# Designing a minibinder against a RusA endodeoxyribonuclease

The starting design is a helical minibinder of 70 residues, modelled against the side of a RusA family crossover junction endodeoxyribonuclease from *Abiotrophia defectiva*. Structures and outcomes alike are computed, with each effect inferred by comparing predicted complexes, and nothing is measured.

Target sequence: MTAGAVTIMGPCIPKGRPRLSYYGRVFTPDRTKKYETLVAETVRPYVKEPLTGGLALTIEVIKAPPVSWSKKRRREAQELGLFNAKRPDLDNYTKSILDGLNGVLYKDDAQVSKITVSKRYGAFDCVIVSWEEVAHAG

Starting design: QLTFTERLAKIFREGIGAFDGESFEALAELIREAGKMDRETALKLLRQNLPPLQAEQLYESAKKMYKAEQ

Folding the sequences together gives this model.
């Protein structure tokens, strides 16, 4: 069973035209491209060449709670791993991660047969990406 | 007994960024320590084990966490 994982530091930058958020900004295409580069560079040391088989991915988006929340509320959200399921973010987060992995973890995102995506609060902004090869030539 | 850079290397080499709860808590502690450092000192240490962009993002996250915990 071939598997791996990385932690991509910093806030996940969603694909497309994100709204103002507690990250505070209207995003530009350059921010998306910079994030995809960060994803690629984070993964590259662990993958000599793109994988060729089918893949199952797990993507965990971790966000620090808003600083405007009370310390009690922030600690509770972090400890319980809570996140309000506010739209539209998961699919756009998924797109930016997949685009950043393209040509690095795999040659073509068509190789990805299963994606599990979640988001939760935690102590700092990051994204944990795990992968597992689904089939091996015998 | 391990230094900052030794702990960082252990997390990213042995853990594979592998993120059982112990590895995540160890990383959170390193991030808290980095947030107490000035930028030049922190990046010098972080870049011993991390690519430049990831080191920069880790330090930015560390500063945000430090400010939020003040």
């Amino acid at each position: 069973m071939t598997a791996g994982a990385v932690t991509i530091m910093g806030p996940c930058i969603p694909k497309g035209r994100p709204r103002l958020s507690y990250y505070g900004r209207v995003f530009t295409p350059d921010r998306t491209k910079k994030y995809e580069t960060l994803v690629a560079e984070t993964v590259r040391p662990y993958v000599k060449e793109p994988l060729t088989g089918g893949l199952a991915l797990t993507i965990e988006v971790i966000k620090a709670p808003p600083v405007s929340w009370s310390k009690k509320r922030r600690r509770e959200a972090q400890e319980l791993g809570l996140f309000n399921a506010k739209r539209p973010d998961l699919d756009n987060y998924t797109k930016s991660i997949l685009d950043g992995l393209n040509g690095v973890l795999y040659k073509d995102d068509a190789q990805v047969s299963k994606i599990t995506v979640s988001k939760r609060y935690g102590a700092f902004d990051c994204v944990i990406v795990s992968w597992e090869e689904v089939a091996h030539a015998g | 007994q391990l230094t900052f850079t030794e702990r960082l290397a252990k997390i990213f080499r042995e853990g594979i960024g592998a993120f059982d709860g112990e590895s995540f808590e160890a990383l959170a502690e390193l991030i808290r320590e980095a947030g107490k450092m000035d930028r030049e000192t922190a990046l010098k240490l972080l870049r011993q084990n991390l690519p430049p962009l990831q080191a920069e993002q880790l330090y930015e996250s560390a500063k945000k966490m430090y400010k939020a915990e003040q």

The binder's second helix gathers Phe24, Leu27, Ala28 and Ile31 around the target's Phe124. Its fourth helix lays Leu53, Gln54, Gln57 and Leu58 across the target's Met9 strand and the helix bearing Leu38 and Thr42, while Met65 reaches Ala123 and Phe124. Binder Phe19 rests on target Thr7 and Ile128, and the backbone of binder Phe12 hydrogen-bonds to target Tyr46.

## 1. Phe12→Tyr and Ala68→Lys

This candidate is a poorer predicted binder than the starting design. In the binder's first helix, Tyr12 keeps the backbone bond to target Tyr46, and in the fourth, Lys68 leans on target Val67, which alanine only grazed. These contacts do not explain the decline.

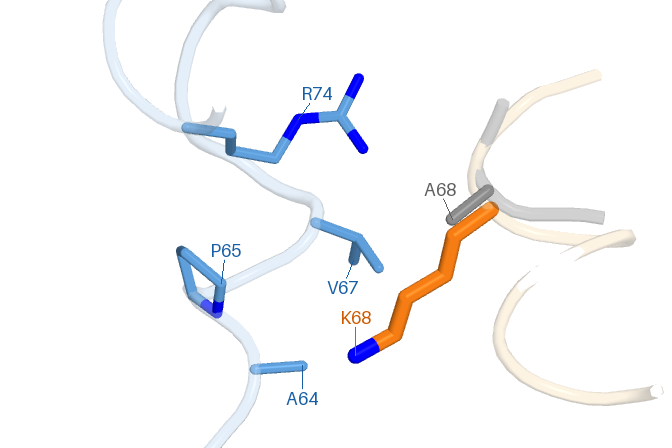
Ala68→Lys near target Val67 and Arg74, with the old side chain gray, the new one orange and target residues blue. Throughout, dashed lines are the polar contacts of just the one model drawn; only those that persist from model to model count as bonds in the text.

## 2. Gly17→Thr and Gln57→Asn

Predicted affinity is higher, and this candidate becomes the running best. The shorter Asn57 gives up target Leu38 but hydrogen-bonds to the backbone of Met9, as binder Gln54 now does too. Thr17, in a loop, hardly meets the target. Satisfying exposed backbone groups plausibly helps, although neither mutation is tested alone here.

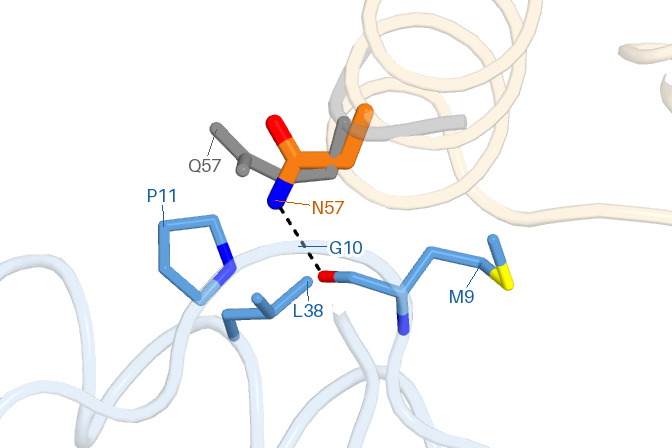
Gln57→Asn beside target Met9, Gly10 and Leu38.

## 3. Phe24→Glu and Gln54→Asn

The pair is predicted to be damaging. Glu24 loses the ring's contacts with target Ile62 and Phe124, the binder shifts, and Asn54 lacks glutamine's bonds to the Thr7 and Met9 backbone. A charge on a hydrophobic patch is a likely cause.

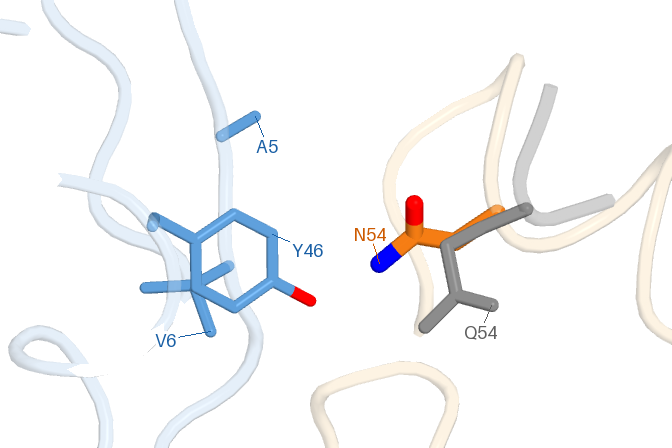
Gln54→Asn near target Ala5, Val6 and Tyr46, with the old binder overlaid on the new pose.

## 4. Leu53→Gln and Gln54→Asn

A better predicted binder results, and both mutations enter the running best. Gln53 lies against target Leu38 as leucine did. Asn54 keeps the bond to the Met9 backbone and exchanges the one to Thr7 for one to Thr42, bridging the target's strand and helix. Its success here points to Glu24 as the previous candidate's problem.

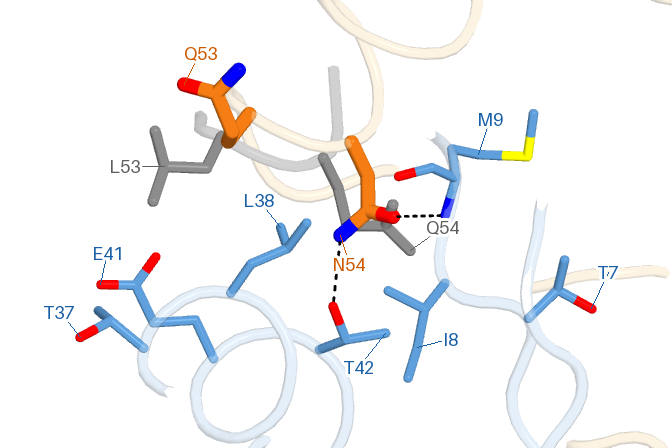
Gln54→Asn and Leu53→Gln among target Met9, Leu38 and Thr42.

## 5. Phe19→Asn

This single mutation is predicted to be advantageous and joins the running best. Asn19 makes no lasting contact, but binder Ile16, in the same loop, takes over phenylalanine's hold on target Ile128. Removing the ring may let the loop settle more comfortably.

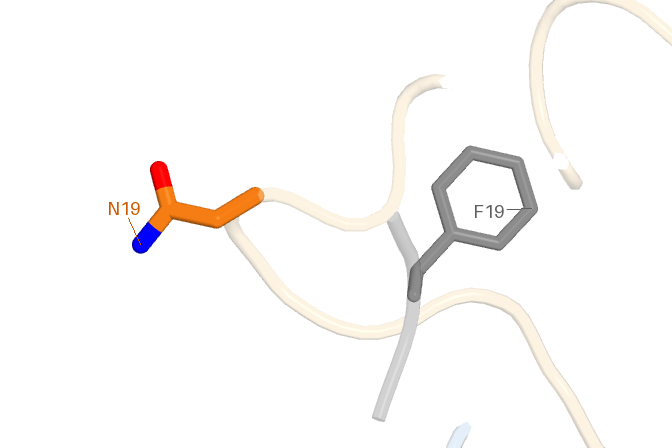
Phe19→Asn, with the old binder overlaid on the new pose and no target residue near enough to draw.

## 6. Ile16→Val and Arg32→Gln

Predicted affinity is much lower. Val16 no longer reaches target Ile128, and binder Phe12 loses its packing against target Thr7. Since Arg32, in the second helix, only brushed target Ala123, the shortened loop side chain is the likelier culprit.

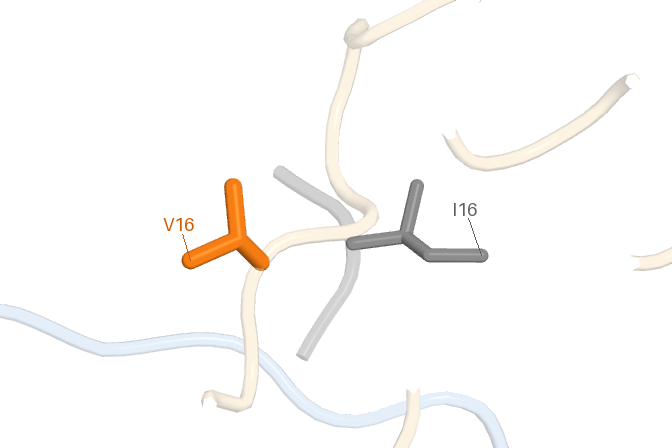
Ile16→Val, with the old binder overlaid on the new pose and no target residue near enough to draw.

## 7. Gly15→Lys and Leu27→Pro

These mutations are predicted to be severely damaging, and no reliable binding arrangement emerges. Proline removes a leucine from target Phe124 and probably disrupts the second helix. Replacing Gly15, which only skimmed target Ala5, may also strain the loop.

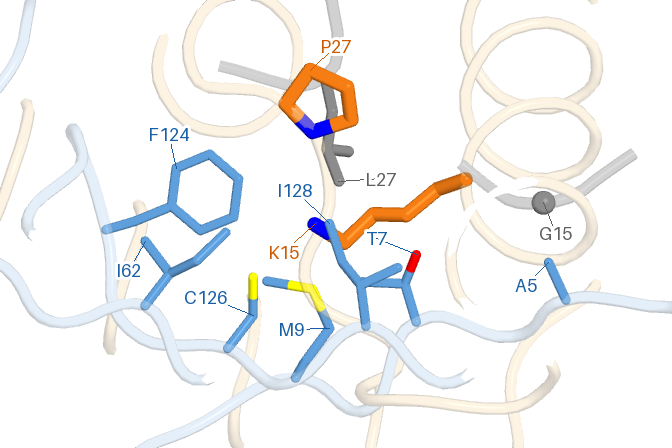
Leu27→Pro and Gly15→Lys near target Ala5 and Phe124, with the variant overlaid on the earlier pose.

## 8. Leu58→Arg and Met65→Arg

The candidate is a far poorer predicted binder. Leu58 covered target Met9, and Met65 covered Ala123 and Phe124. Neither arginine holds a contact and the binder sits differently, suggesting that this face of the fourth helix needs to stay hydrophobic.

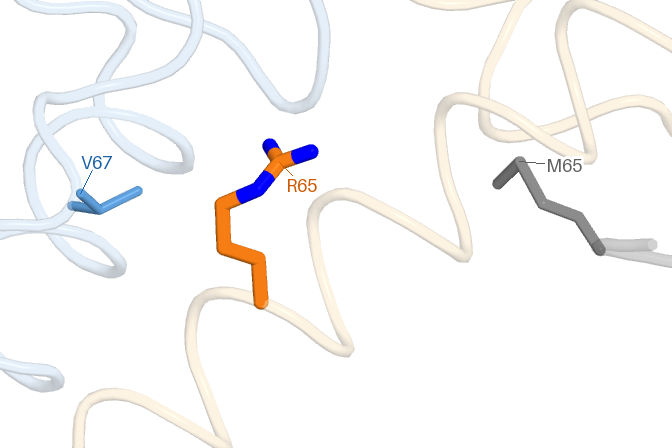
Met65→Arg near target Val67, with the old binder overlaid on the new pose.

## 9. Ile16→Trp and Leu58→Met

Here predicted affinity falls sharply. Met58 preserves the contact with target Met9, but Trp16 abandons Ile128 and scarcely reaches Ala5 and Thr7. With both a smaller and a larger residue losing Ile128, position 16 appears sensitive to shape.

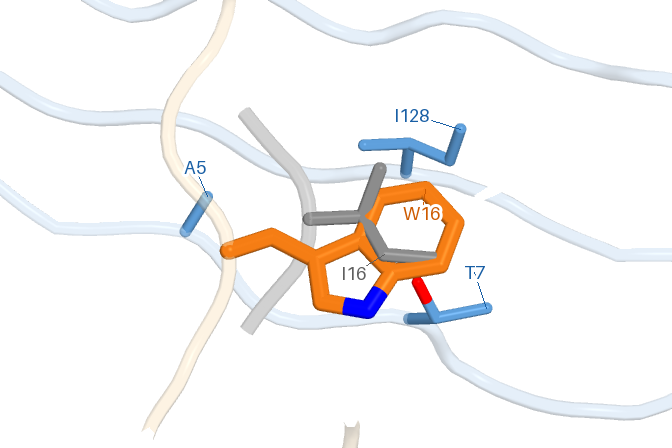
Ile16→Trp near target Ala5, Thr7 and Ile128, with the old binder overlaid on the new pose.

## 10. Phe24→Tyr and Asn54→Tyr

The two tyrosines are predicted to be strongly damaging. Tyr24 keeps the old packing and adds bonds to the backbone of target Ala123 and Phe124. Tyr54, however, trades asparagine's bonds to Met9 and Thr42 for one to the Thr7 backbone. Binder Phe12 and Ile16 also slip from their partners, so the losses apparently outweigh the gains.

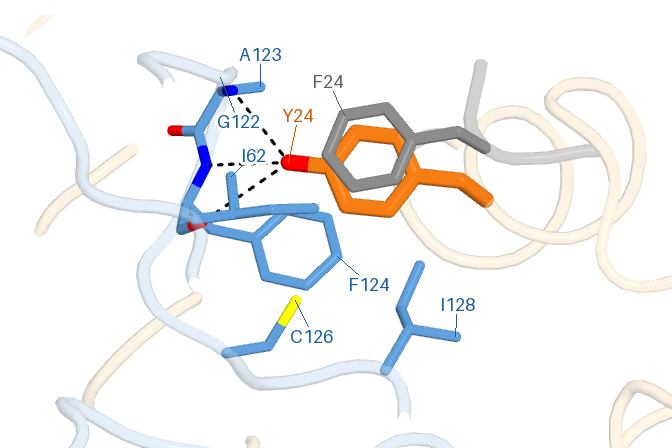
Phe24→Tyr among target Ile62, Ala123, Phe124 and Cys126.

## 11. Ala28→Leu and Ala68→Leu

This is a much poorer predicted binder, which cannot be placed with confidence. Ala28 sits directly against target Phe124, where leucine may not fit. Ala68 only grazed target Arg74, though its replacement cannot be cleared of blame.

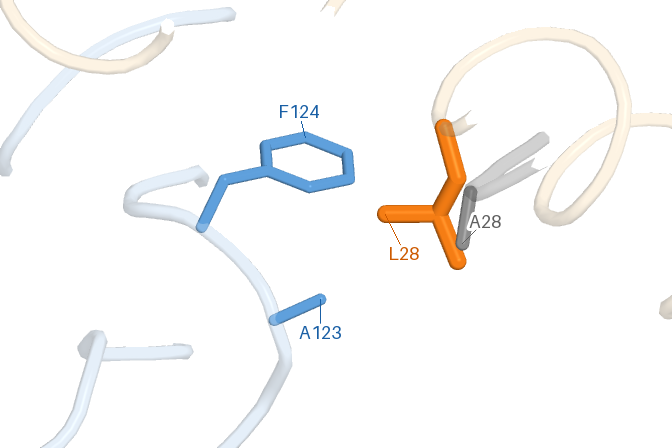
Ala28→Leu beside target Ala123 and Phe124.

## 12. Ala28→Lys and Ser61→Gln

Predicted affinity is lower. Lys28 still meets target Phe124 and adds Ala123. Gln61, in the fourth helix, extends to target Met9 and Gly10 and bonds to the Asp125 backbone. The added contacts leave the decline unexplained, although partly burying polar groups could be costly.

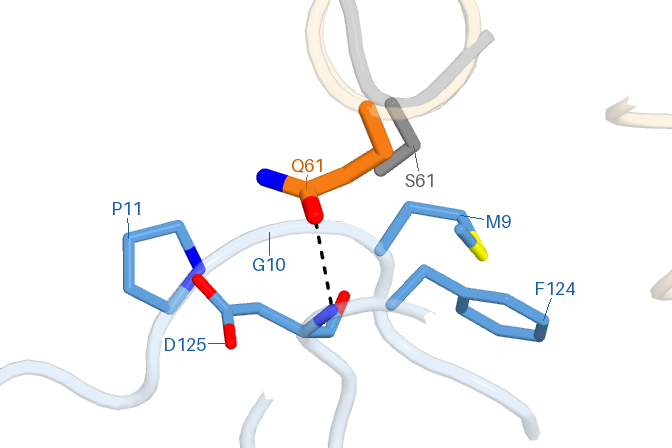
Ser61→Gln among target Met9, Gly10, Phe124 and Asp125.

## 13. Asn57→Gln

Restoring the original residue is predicted to be very damaging. Gln57 still touches target Met9 and Gly10 but loses the backbone hydrogen bond, while binder Phe12 leaves target Thr7 and binder Ile16 leaves target Ile128. This mutation isolates the value of asparagine, whose shorter reach seems to place the amide correctly.

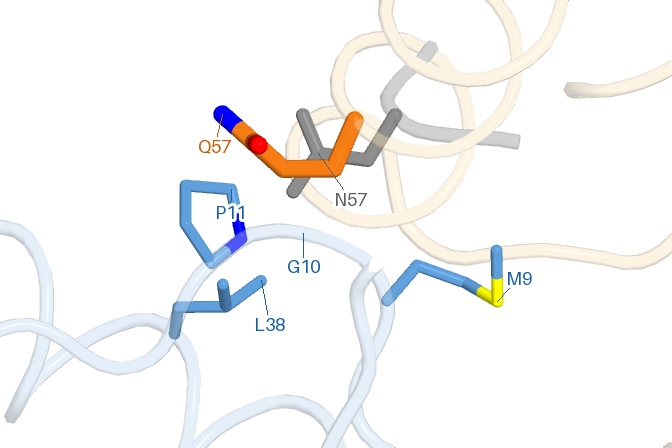
Asn57→Gln beside target Met9, Gly10 and Leu38.

## 14. Phe24→Asp and Arg32→Ala

Predicted affinity is far lower, and the model finds no convincing complex. Arg32 was peripheral, whereas Phe24 lay on target Ile62 and Phe124. As with glutamate, an acid probably suits this nonpolar surface badly.

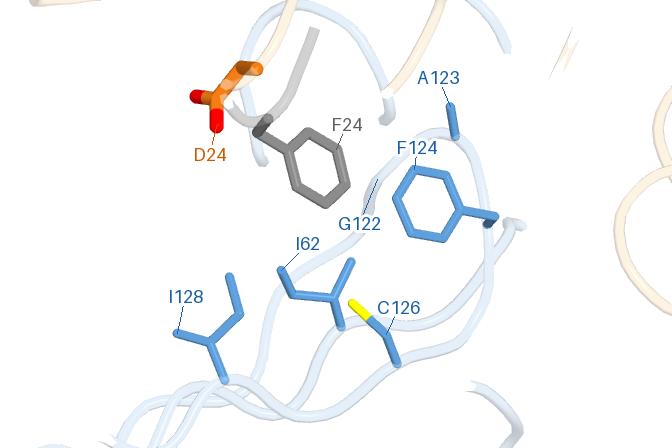
Phe24→Asp near target Ile62 and Phe124, with the variant overlaid on the earlier pose.

## 15. Ala18→Ile and Asn57→Gln

The outcome is a markedly poorer predicted binder. In the loop, Ile18 loses alanine's faint contact with target Thr58 and Glu60. Gln57 reaches target Leu38 but again lacks the Met9 bond, and this mutation alone could account for the drop.

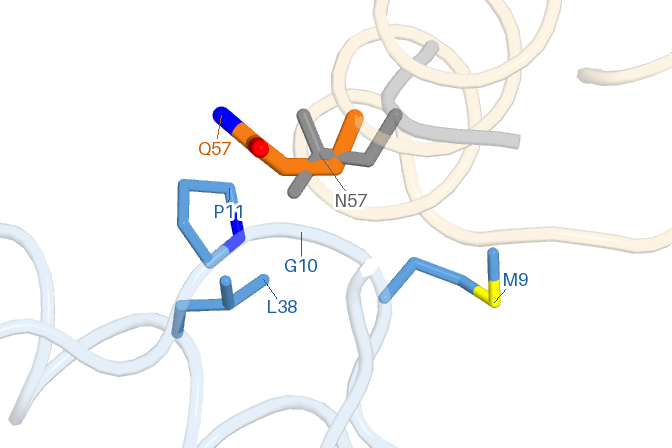
Asn57→Gln near target Met9, Gly10, Pro11 and Leu38.

## 16. Asn57→Ile

Isoleucine is predicted to be highly damaging. It rests on target Met9 and Leu38, but its side chain cannot hydrogen-bond, and binder Phe12 and Ile16 again lose packing. Hydrophobic contact appears to be no substitute for the amide's bond.

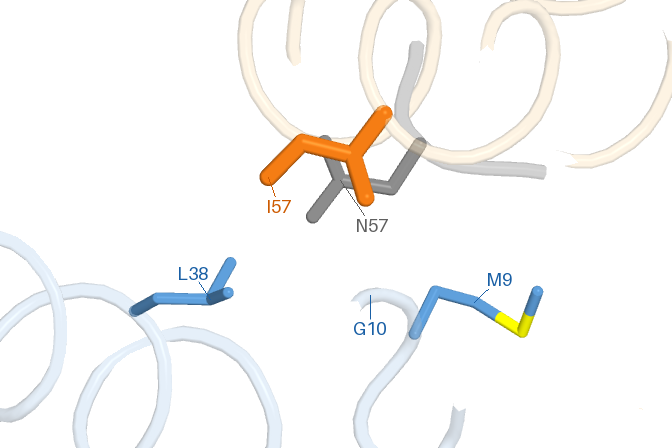
Asn57→Ile beside target Met9, Gly10 and Leu38.

## 17. Thr17→Asn and Ala28→Arg

Predicted affinity is substantially lower. Asn17 loses a marginal contact with target Ala5, while Arg28 lies on Ala123 and Phe124. The contacts offer no clear cause, though every candidate that enlarges position 28 fares worse.

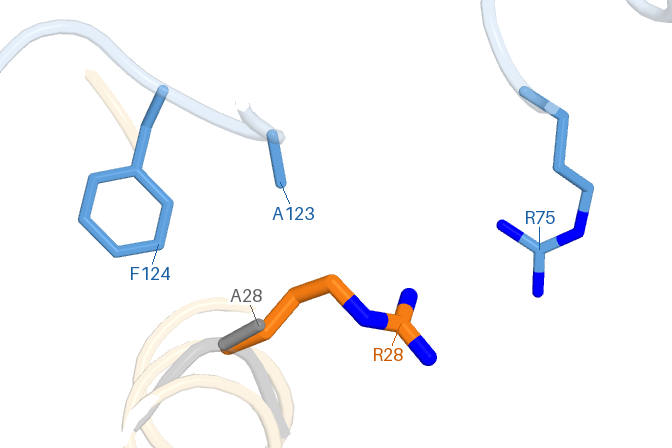
Ala28→Arg near target Arg75, Ala123 and Phe124.

## 18. Phe12→Lys and Leu27→Asn

Together these are predicted to be severely damaging, leaving no dependable placement. Phe12 packed against target Thr7 and Met9, and Leu27 against Phe124. Polar replacements presumably weaken both patches and perhaps the binder's own core.

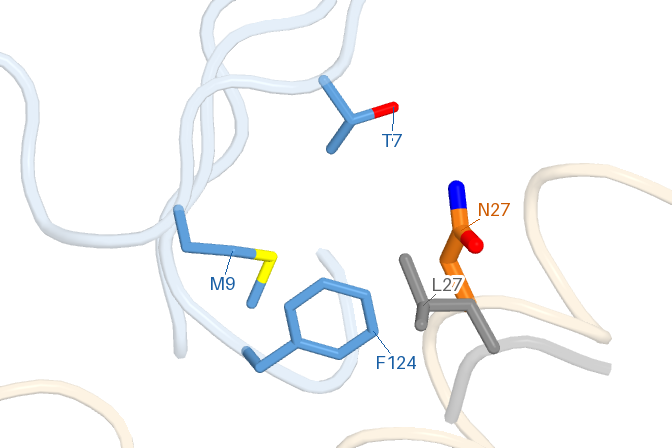
Leu27→Asn near target Thr7, Met9 and Phe124, with the variant overlaid on the earlier pose.

## The final design and what the target favors

The best design is candidate 5, which carries Gly17→Thr, Phe19→Asn, Leu53→Gln, Gln54→Asn and Gln57→Asn. It is a far better predicted binder than the start, with a confidently modelled interface.

Final design: QLTFTERLAKIFREGITANDGESFEALAELIREAGKMDRETALKLLRQNLPPQNAENLYESAKKMYKAEQ

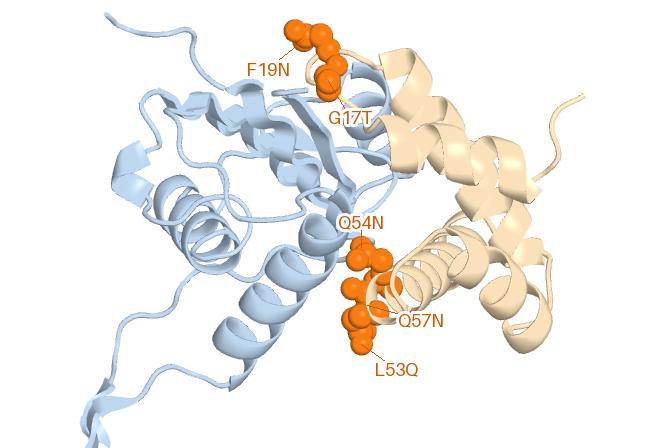
The final complex, with the target pale blue, the binder pale orange and side chains that differ from the start as orange spheres.

The predictions favor short amides at binder positions 54 and 57, both bonding to the backbone of target Met9, with Asn54 also engaging Thr42. The evidence is firmest at 57, where glutamine and isoleucine each lower predicted affinity on their own.

Around these bonds, they favor hydrophobic cover. Binder Phe24, Leu27, Ala28, Ile31 and Met65 enclose target Phe124, binder Phe12 and Leu58 cover target Met9, and binder Ile16 meets target Ile128. Asparagine is preferred to phenylalanine at binder position 19, and glutamine is accommodated at 53.

The changes to avoid appear to be charges on the hydrophobic patches, proline in the second helix, extra bulk at 28 or 54, and a different shape at 16, although these lessons come from paired mutations. Additional contacts alone do not ensure higher predicted affinity.